The target was large ribosomal subunit protein bL21 from Rickettsia peacockii.

Target sequence: MFAVIKAGGKQYKVDRNSIIKVEKIDGELGSKIQFDQVLMIGEYSKPSFIGTPIVKGAVVTAEITNQLKDNKIIVFKKKRRKNYRRKAGHRQELTELKILDITKQ

Starting nanobody (VHH), numbered sequentially along the chain: QVQLQESGGGLVQPGGSLRLSCTASESLSSFESMGWYRQISGKERELVARIYIRRGSTDYSDSVKGRFTITRDNTKNTVYLQMNSLKRGDTAVYYCNALVRREDYSLDIWGQGTQVTVSS

In silico complex, binder last:
């Protein structure tokens, strides 16, 4: 069984025990998160529930496993001018989650 | 980050009363609910009482109905648990809980806990 959830303007396809990184969620390690913006529930060999736009009564439960910052790759260096400056990566704050369960009433 | 500070625990005789307080670091209006859970030694944490902030409705476990009352003071960002007719079986660590609602998810926040001991 898998679900597609909406979090922070992005969509994530998850199943039980999936590890995902989302935009920072303010919480301590071990905190439980419930996502109720579930767009779809499916099984790999069976019919799916597809939301319009949300699958009602569906909840994905997750646990915070890490709080981290991710470095960005500096994508520009070259220009016309011979000098440049390097540009430090802009860190994005991320929260690592472990998916615990997918439920539908 | 939301923080919860409990107070009011202690030692009391059977039949006595205590009032627990839980103060939040932000306005109660940002929570869906606040409440109290307890952990009796050797057992899982269980719900005692909960208040839903917007609608004002309350839930109580069967074991405390009629004896415990949950109330709130929005001006102090505080929730209270009045515990009357205390029994030895009410001995536990009591934890304040808040359910914080965000756009795409909800998150449980917990206090550090306060000990309540009912003993003669």
């Amino acid at each position: 069984m898998f679900a597609v959830i909406k979090a922070g303007g992005k969509q994530y396809k998850v199943d039980r025990n999936s590890i995902i990184k989302v935009e920072k969620i303010d919480g301590e390690l071990g905190s439980k998160i419930q996502f109720d913006q579930v767009l779809m529930i499916g099984e790999y060999s069976k019919p799916s529930f597809i939301g319009t736009p949300i699958v009602k009564g569906a909840v994905v439960t997750a646990e915070i496993t890490n709080q981290l910052k991710d470095n960005k790759i500096i994508v520009f260096k070259k220009k016309r001018r011979k000098n440049y400056r390097r540009k430090a990566g802009h860190r994005q704050e991320l929260t690592e989650l472990k998916i615990l369960d997918i439920t539908k009433q | 980050q939301v923080q919860l500070q409990e107070s009011g625990g202690g030692l009391v005789q059977p039949g006595g009363s205590l009032r627990l307080s839980c103060t939040a670091s932000e306005s109660l209006s940002s929570f869906e609910s606040m409440g109290w859970y307890r952990q009796i030694s050797g057992k899982e944490r269980e719900l005692v009482a909960r208040i839903y902030i917007r609608r004002g409705s309350t839930d109580y476990s069967d074991s405390v109905k009629g004896r415990f009352t949950i109330t709130r003071d929005n001006t102090k960002n505080t929730v209270y648990l009045q515990m009357n007719s205390l029994k030895r079986g009410d001995t536990a660590v009591y934890y304040c809980n808040a359910l914080v609602r965000r756009e795409d998810y909800s998150l449980d926040i917990w206090g550090q806990g306060t000990q309540v001991t009912v003993s003669s």

All structures and changes in binding described here were predicted by computation, and none was measured.

## Mutant 1: Tyr105→Met

The substitution Tyr105→Met, in the nanobody's CDR3, ranked far worse than the parent, which at this stage was the starting design. Tyr105 had rested against a hydrophobic patch formed by target residues Ile25, Ile33 and Phe35, whereas the mutant could not be placed reliably on the target. Methionine is hydrophobic too, but its flexible chain was probably a poor replacement for a broad, rigid ring.

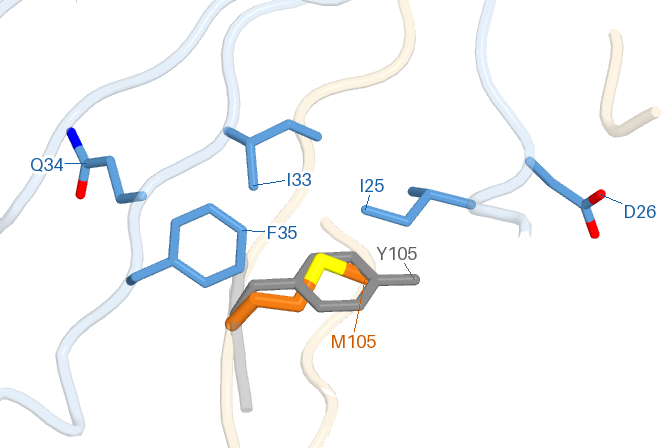
Tyr105→Met near target Ile25, Ile33 and Phe35, with the old side chain in gray, the new one in orange and target residues in blue. The close-ups each come from a single predicted structure, whose polar contacts are dashed; the text follows the consensus of the predictions, so the two can differ.

## Mutant 2: Asp108→Asn

Asp108→Asn, also in CDR3, left the ranking essentially unchanged. The aspartate had only grazed Ser31 and Lys32 on a target strand, and the asparagine formed a backbone-to-backbone hydrogen bond with Lys32. Such a bond needs no particular side chain, and it brought no evident advantage here. The parent was retained.

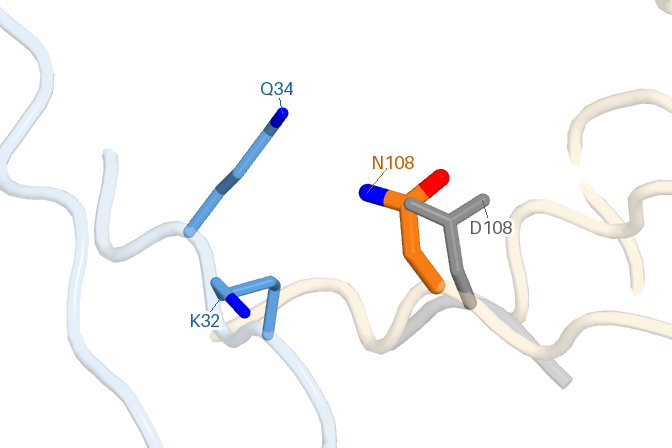
Asp108→Asn beside target Lys32 and Gln34.

## Mutant 3: Tyr105→Arg

With Tyr105→Arg, the design ranked far worse. The tyrosine's packing against target Ile25, Ile33 and Phe35 gave way to a complex with no dependable geometry. Burying a charged guanidinium group among these nonpolar side chains would be costly, which may have compounded the loss of the ring.

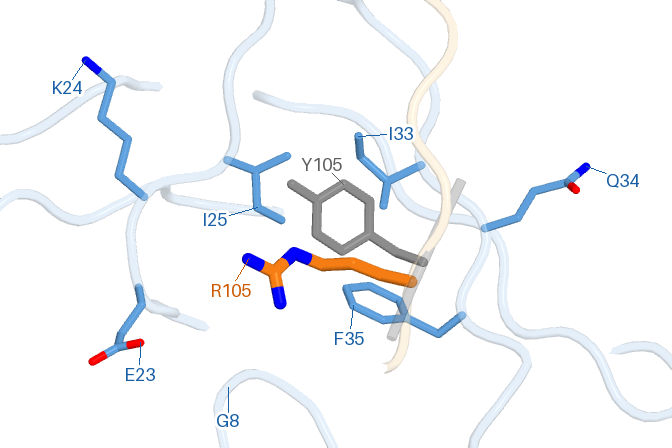
Tyr105→Arg with target residues including Ile25, Ile33 and Phe35.

## Mutant 4: Asp104→Ser

The CDR3 mutant Asp104→Ser ranked level with the parent and was not kept. Asp104 had packed against target Ala7 and hydrogen-bonded to the backbone of Gly8. Serine merely brushed Lys6 to Gly8 and Phe35 to Gln37, while the binder's Glu103 gained a backbone hydrogen bond to target Gln37. The aspartate's contacts were apparently either modest in value or offset by this new bond.

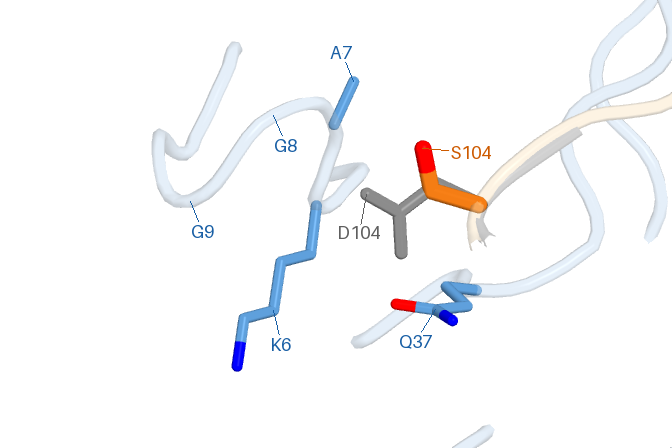
Asp104→Ser near target Lys6, Ala7, Gly8 and Gln37.

## Mutant 5: Asp104→Ile

Asp104→Ile ranked far below the parent. In place of the aspartate's contacts with target Ala7 and Gly8, there was no trustworthy binding arrangement at all. Since serine had been tolerated, loss of the charge was an unlikely cause. Isoleucine is nonpolar and branches at its β-carbon, next to the backbone, a combination that may have disfavored the local loop conformation.

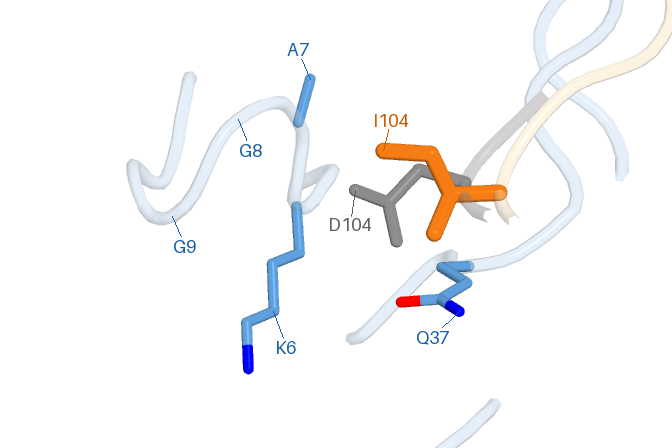
Asp104→Ile alongside target Lys6, Ala7, Gly8 and Gln37.

## Mutant 6: Glu103→Ala

Shortening a neighboring CDR3 side chain, Glu103→Ala, made no appreciable difference to the ranking. The glutamate had made only glancing contact with target Gln37, and alanine made no persistent contact. This side chain therefore seemed to contribute little, and the parent stood.

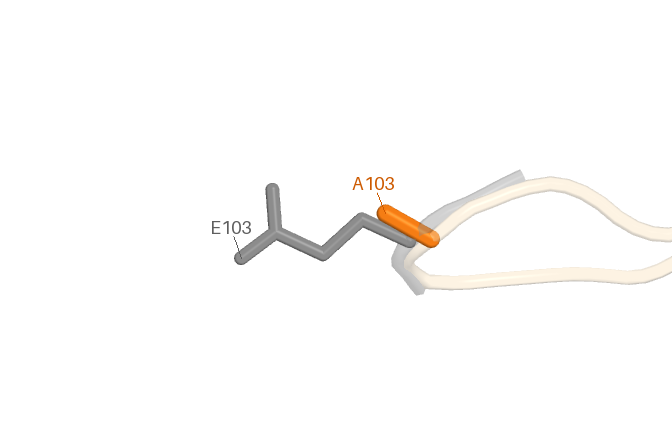
Glu103→Ala, with no target residue close enough to be drawn.

## Mutant 7: Asp104→Tyr and Leu107→Arg

Together, the CDR3 substitutions Asp104→Tyr and Leu107→Arg ranked about the same as the parent. Tyr104 gave up the hydrogen bond to target Gly8 but packed against Ala7, Gly8, Phe35 and Gln37. Arg107 preserved the leucine's contact with target Ile33 and added a hydrogen bond to the Asp26 backbone, and the binder's Glu103 again formed a backbone hydrogen bond to Gln37. A gain at one position could have masked a loss at the other. Neither substitution was carried forward.

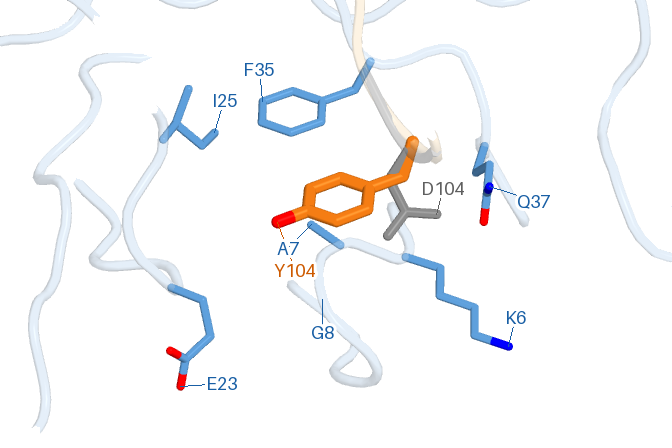
Asp104→Tyr with target residues including Ala7, Gly8, Phe35 and Gln37.

## Mutant 8: Asp104→Trp

Asp104→Trp ranked better and became the new parent. Where aspartate had engaged only target Ala7 and Gly8, tryptophan lay against these and extended to Val22, Glu23, Ile25 and Phe35. The binder's Asp108 also began to pack against target Lys32. The large, flat indole presumably more than repaid the lost hydrogen bond by covering nonpolar surface continuous with the patch under Tyr105.

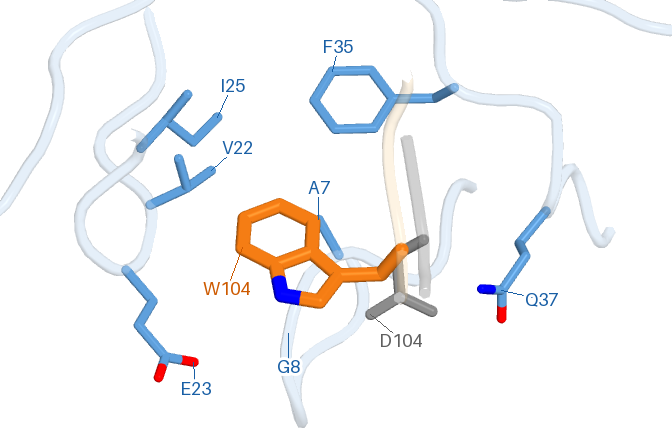
Asp104→Trp among target Ala7, Gly8, Val22, Glu23, Ile25 and Phe35.

## Mutant 9: Trp104→Phe and Asp108→Trp

The double mutant Trp104→Phe and Asp108→Trp ranked on a par with the new parent and did not replace it. The smaller ring at 104 still packed on target Ala7 and Gly8 but no longer on Val22, Glu23, Ile25 or Phe35. Trp108 kept the aspartate's backbone bond and packing with target Lys32, and added both packing and a hydrogen bond with Gln34. These changes may have cancelled, although neither was examined alone.

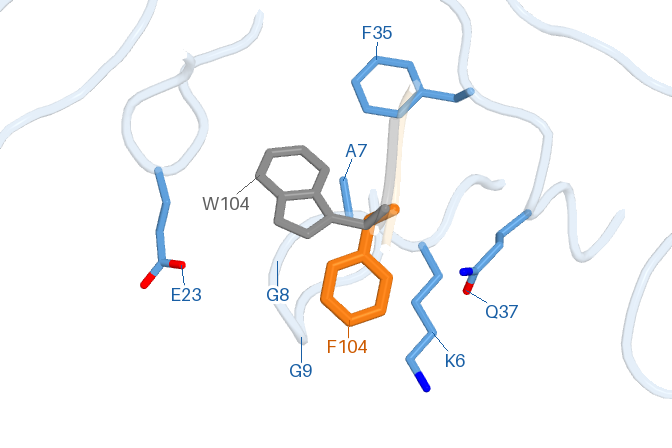
Trp104→Phe near target Ala7, Gly8, Glu23 and Phe35.

## Mutant 10: Tyr105→Arg

Repeated in the parent carrying Trp104, Tyr105→Arg again ranked far worse. No credible complex replaced the one in which tyrosine had covered target Ile25, Ile33 and Phe35. Although Trp104 had shared part of that surface, it evidently could not compensate for the substitution next door.

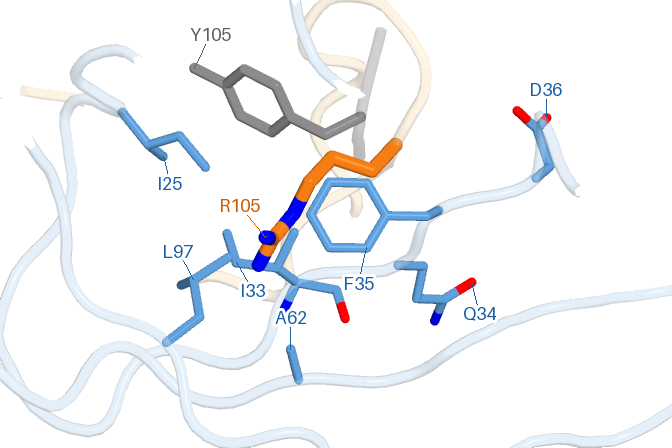
Tyr105→Arg, laid onto the earlier design's pose, with target residues including Ile25, Ile33 and Phe35.

## Mutant 11: Trp104→Val

A large drop in rank followed Trp104→Val. The indole's broad contact, from target Ala7 across to Ile25 and Phe35, was removed, and the nanobody's position became uncertain. Reduced size alone was an inadequate explanation, because aspartate and serine had both supported a complex. The resemblance to isoleucine suggested that nonpolar, β-branched residues suited this position poorly.

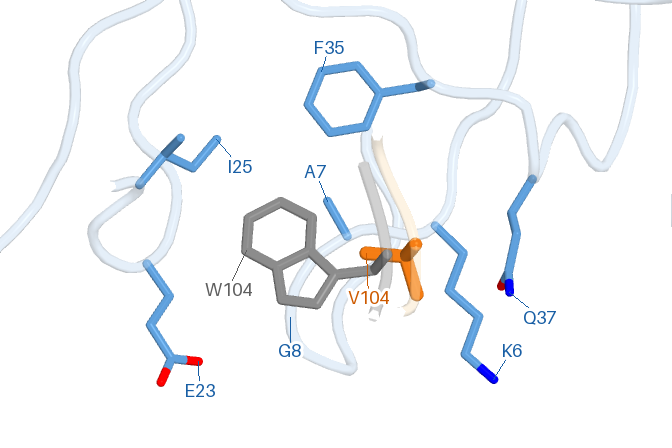
Trp104→Val near target Ala7, Gly8, Glu23, Ile25 and Phe35.

## Mutant 12: Trp104→Thr

Trp104→Thr ranked worse, though less severely than the valine mutant. Threonine packed only against target Gln37, abandoning the surface that tryptophan had covered, and the binder's Asp108 lost its packing on Lys32. Threonine has nearly the shape of valine, so β-branching by itself did not prevent a modelled complex. Its hydroxyl may have made it more acceptable beside the target's polar groups.

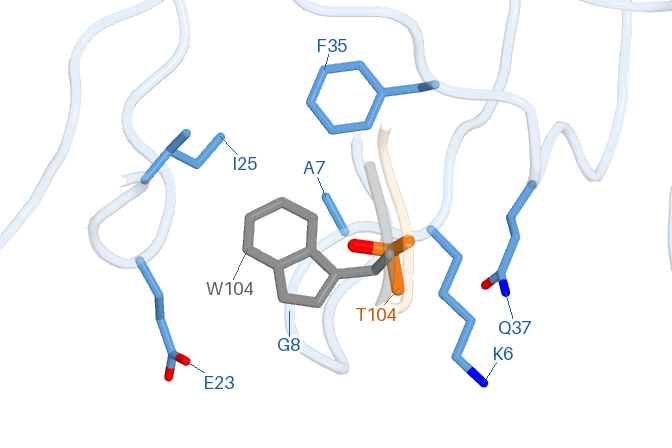
Trp104→Thr with target residues including Ala7, Gly8, Phe35 and Gln37.

## Mutant 13: Tyr105→Ser

The Tyr105→Ser mutant ranked far worse and yielded no well-defined complex. Serine retained a hydroxyl group but was much too short to span target Ile25, Ile33 and Phe35 as tyrosine had. The result was consistent with a need for the ring's nonpolar surface.

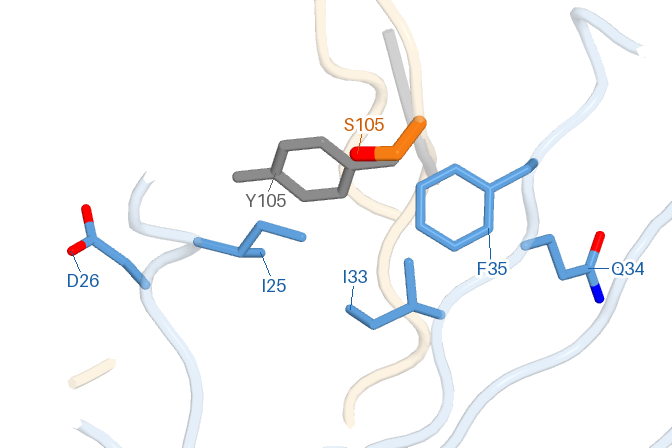
Tyr105→Ser near target Ile25, Ile33 and Phe35.

## Mutant 14: Arg101→Gly

Arg101→Gly, in CDR3, neither raised nor lowered the rank appreciably. The arginine's salt bridge to Asp36, in a target loop, disappeared, glycine made no lasting contact, and the binder's Leu107 lost its packing on target Ile33. Salt bridges near solvent often yield little net energy, which could explain part of this tolerance. The parent kept its arginine.

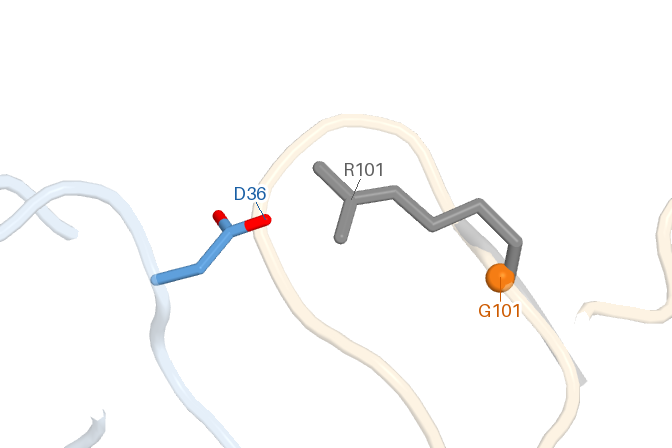
Arg101→Gly beside target Asp36.

## Mutant 15: Tyr105→Ile

Tyr105→Ile fell far below the parent in rank. Isoleucine was chemically similar to the target's Ile25, Ile33 and Phe35 patch, yet exchanging the tyrosine that packed there left no convincing placement. Taken with methionine, this implied that hydrophobicity was insufficient and that the size and flat shape of the ring mattered.

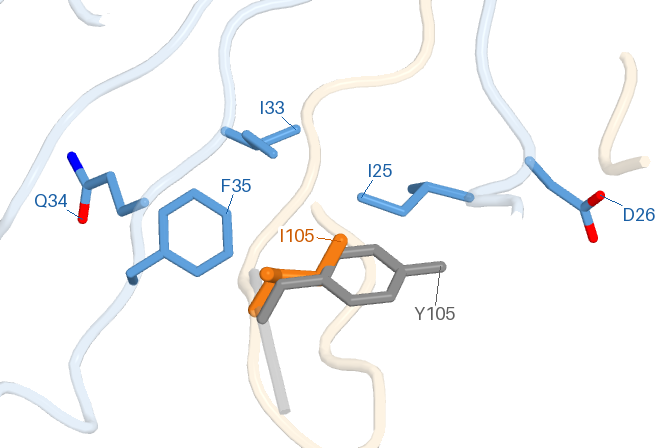
Tyr105→Ile alongside target Ile25, Ile33 and Phe35.

## Mutant 16: Arg55→Asp and Asp108→Glu

Combining Arg55→Asp in CDR2 with Asp108→Glu in CDR3 gave a design that ranked better, and both substitutions passed into the parent. Neither residue at 55 contacted the target consistently, and Glu108 made the same backbone bond and packing with target Lys32 as aspartate had. The contacts thus did not explain the improvement. A more negative nanobody might suit this lysine-rich target, but the gain could not be assigned to either substitution.

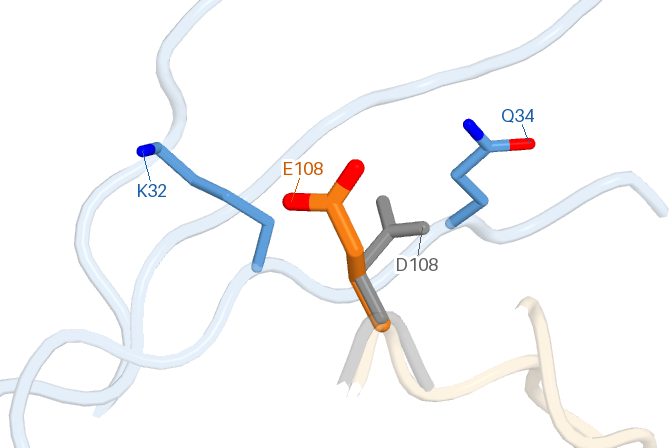
Asp108→Glu beside target Lys32 and Gln34.

## Mutant 17: Leu107→Ile

Leu107→Ile ranked better still and was adopted as the parent. Leucine had packed against target Ile33, and its isomer maintained that contact while also reaching Ser31 on the same strand. The flanking binder residues, Ser106 and Glu108, were backbone-bonded to this strand. Isoleucine favors such extended conformations, so it may have steadied the pairing as well as fitting the surface more closely.

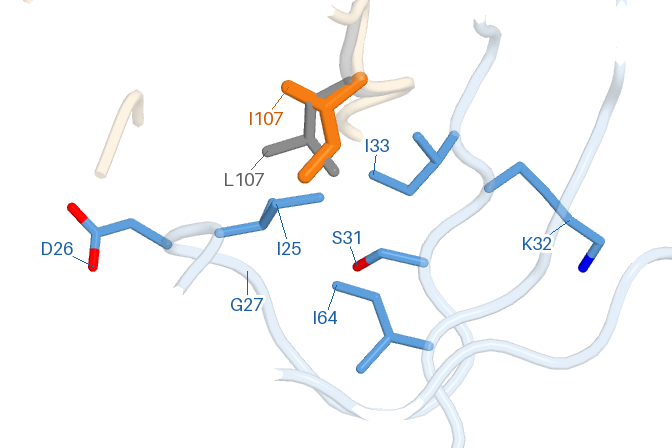
Leu107→Ile with target residues including Ile25, Ser31, Lys32 and Ile33.

## Mutant 18: Ser106→Lys

The ranking held steady with Ser106→Lys in CDR3, and the substitution was not kept. Lysine preserved the serine's backbone-to-backbone hydrogen bond with target Gln34 and formed a salt bridge with Asp36. However, the binder's Arg101 lost its own bridge to that aspartate, so one ion pair appeared simply to have replaced another.

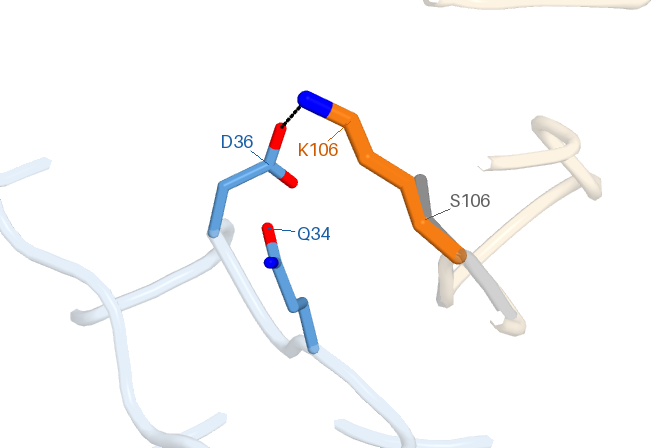
Ser106→Lys near target Gln34 and Asp36.

## The resulting design

The best design overall was mutant 17, which carried Arg55→Asp, Asp104→Trp, Leu107→Ile and Asp108→Glu. It ranked far better than the starting nanobody, and its interface was predicted with confidence.

Final sequence: QVQLQESGGGLVQPGGSLRLSCTASESLSSFESMGWYRQISGKERELVARIYIRDGSTDYSDSVKGRFTITRDNTKNTVYLQMNSLKRGDTAVYYCNALVRREWYSIEIWGQGTQVTVSS

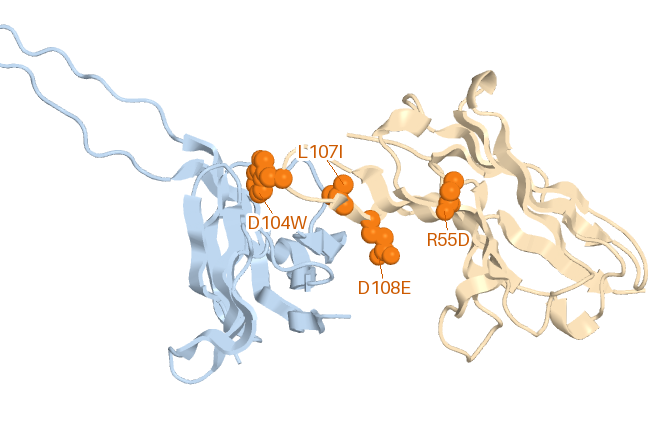
The whole final complex, with the target in pale blue, the binder in pale orange and side chains that differ from the start as orange spheres.

The predictions favored a CDR3 that laid adjacent aromatic residues on the target's hydrophobic surface and paired its backbone with the neighboring strand. Tyr105, over target Ile25, Ile33 and Phe35, was the least replaceable residue examined: methionine, arginine, serine and isoleucine all ranked far worse, although no other aromatic was tried. Position 104 was best served by tryptophan, which reached from target Ala7 and Gly8 to Val22, Glu23, Ile25 and Phe35. Tyrosine and phenylalanine were accommodated there in double mutants, and small polar residues supported a complex without matching tryptophan.

Along the strand, the predictions favored isoleucine at binder position 107, against target Ser31 and Ile33. Positions 106 and 108 bonded to target Gln34 and Lys32 through the backbone and accepted varied side chains, with Glu108 favored only in combination with Asp55. The binder's Glu103 side chain and its salt bridge to target Asp36 appeared dispensable, and extra polar contacts did not reliably improve predicted binding. The changes most strongly disfavored were removal of the ring at 105 and introduction of valine or isoleucine at 104.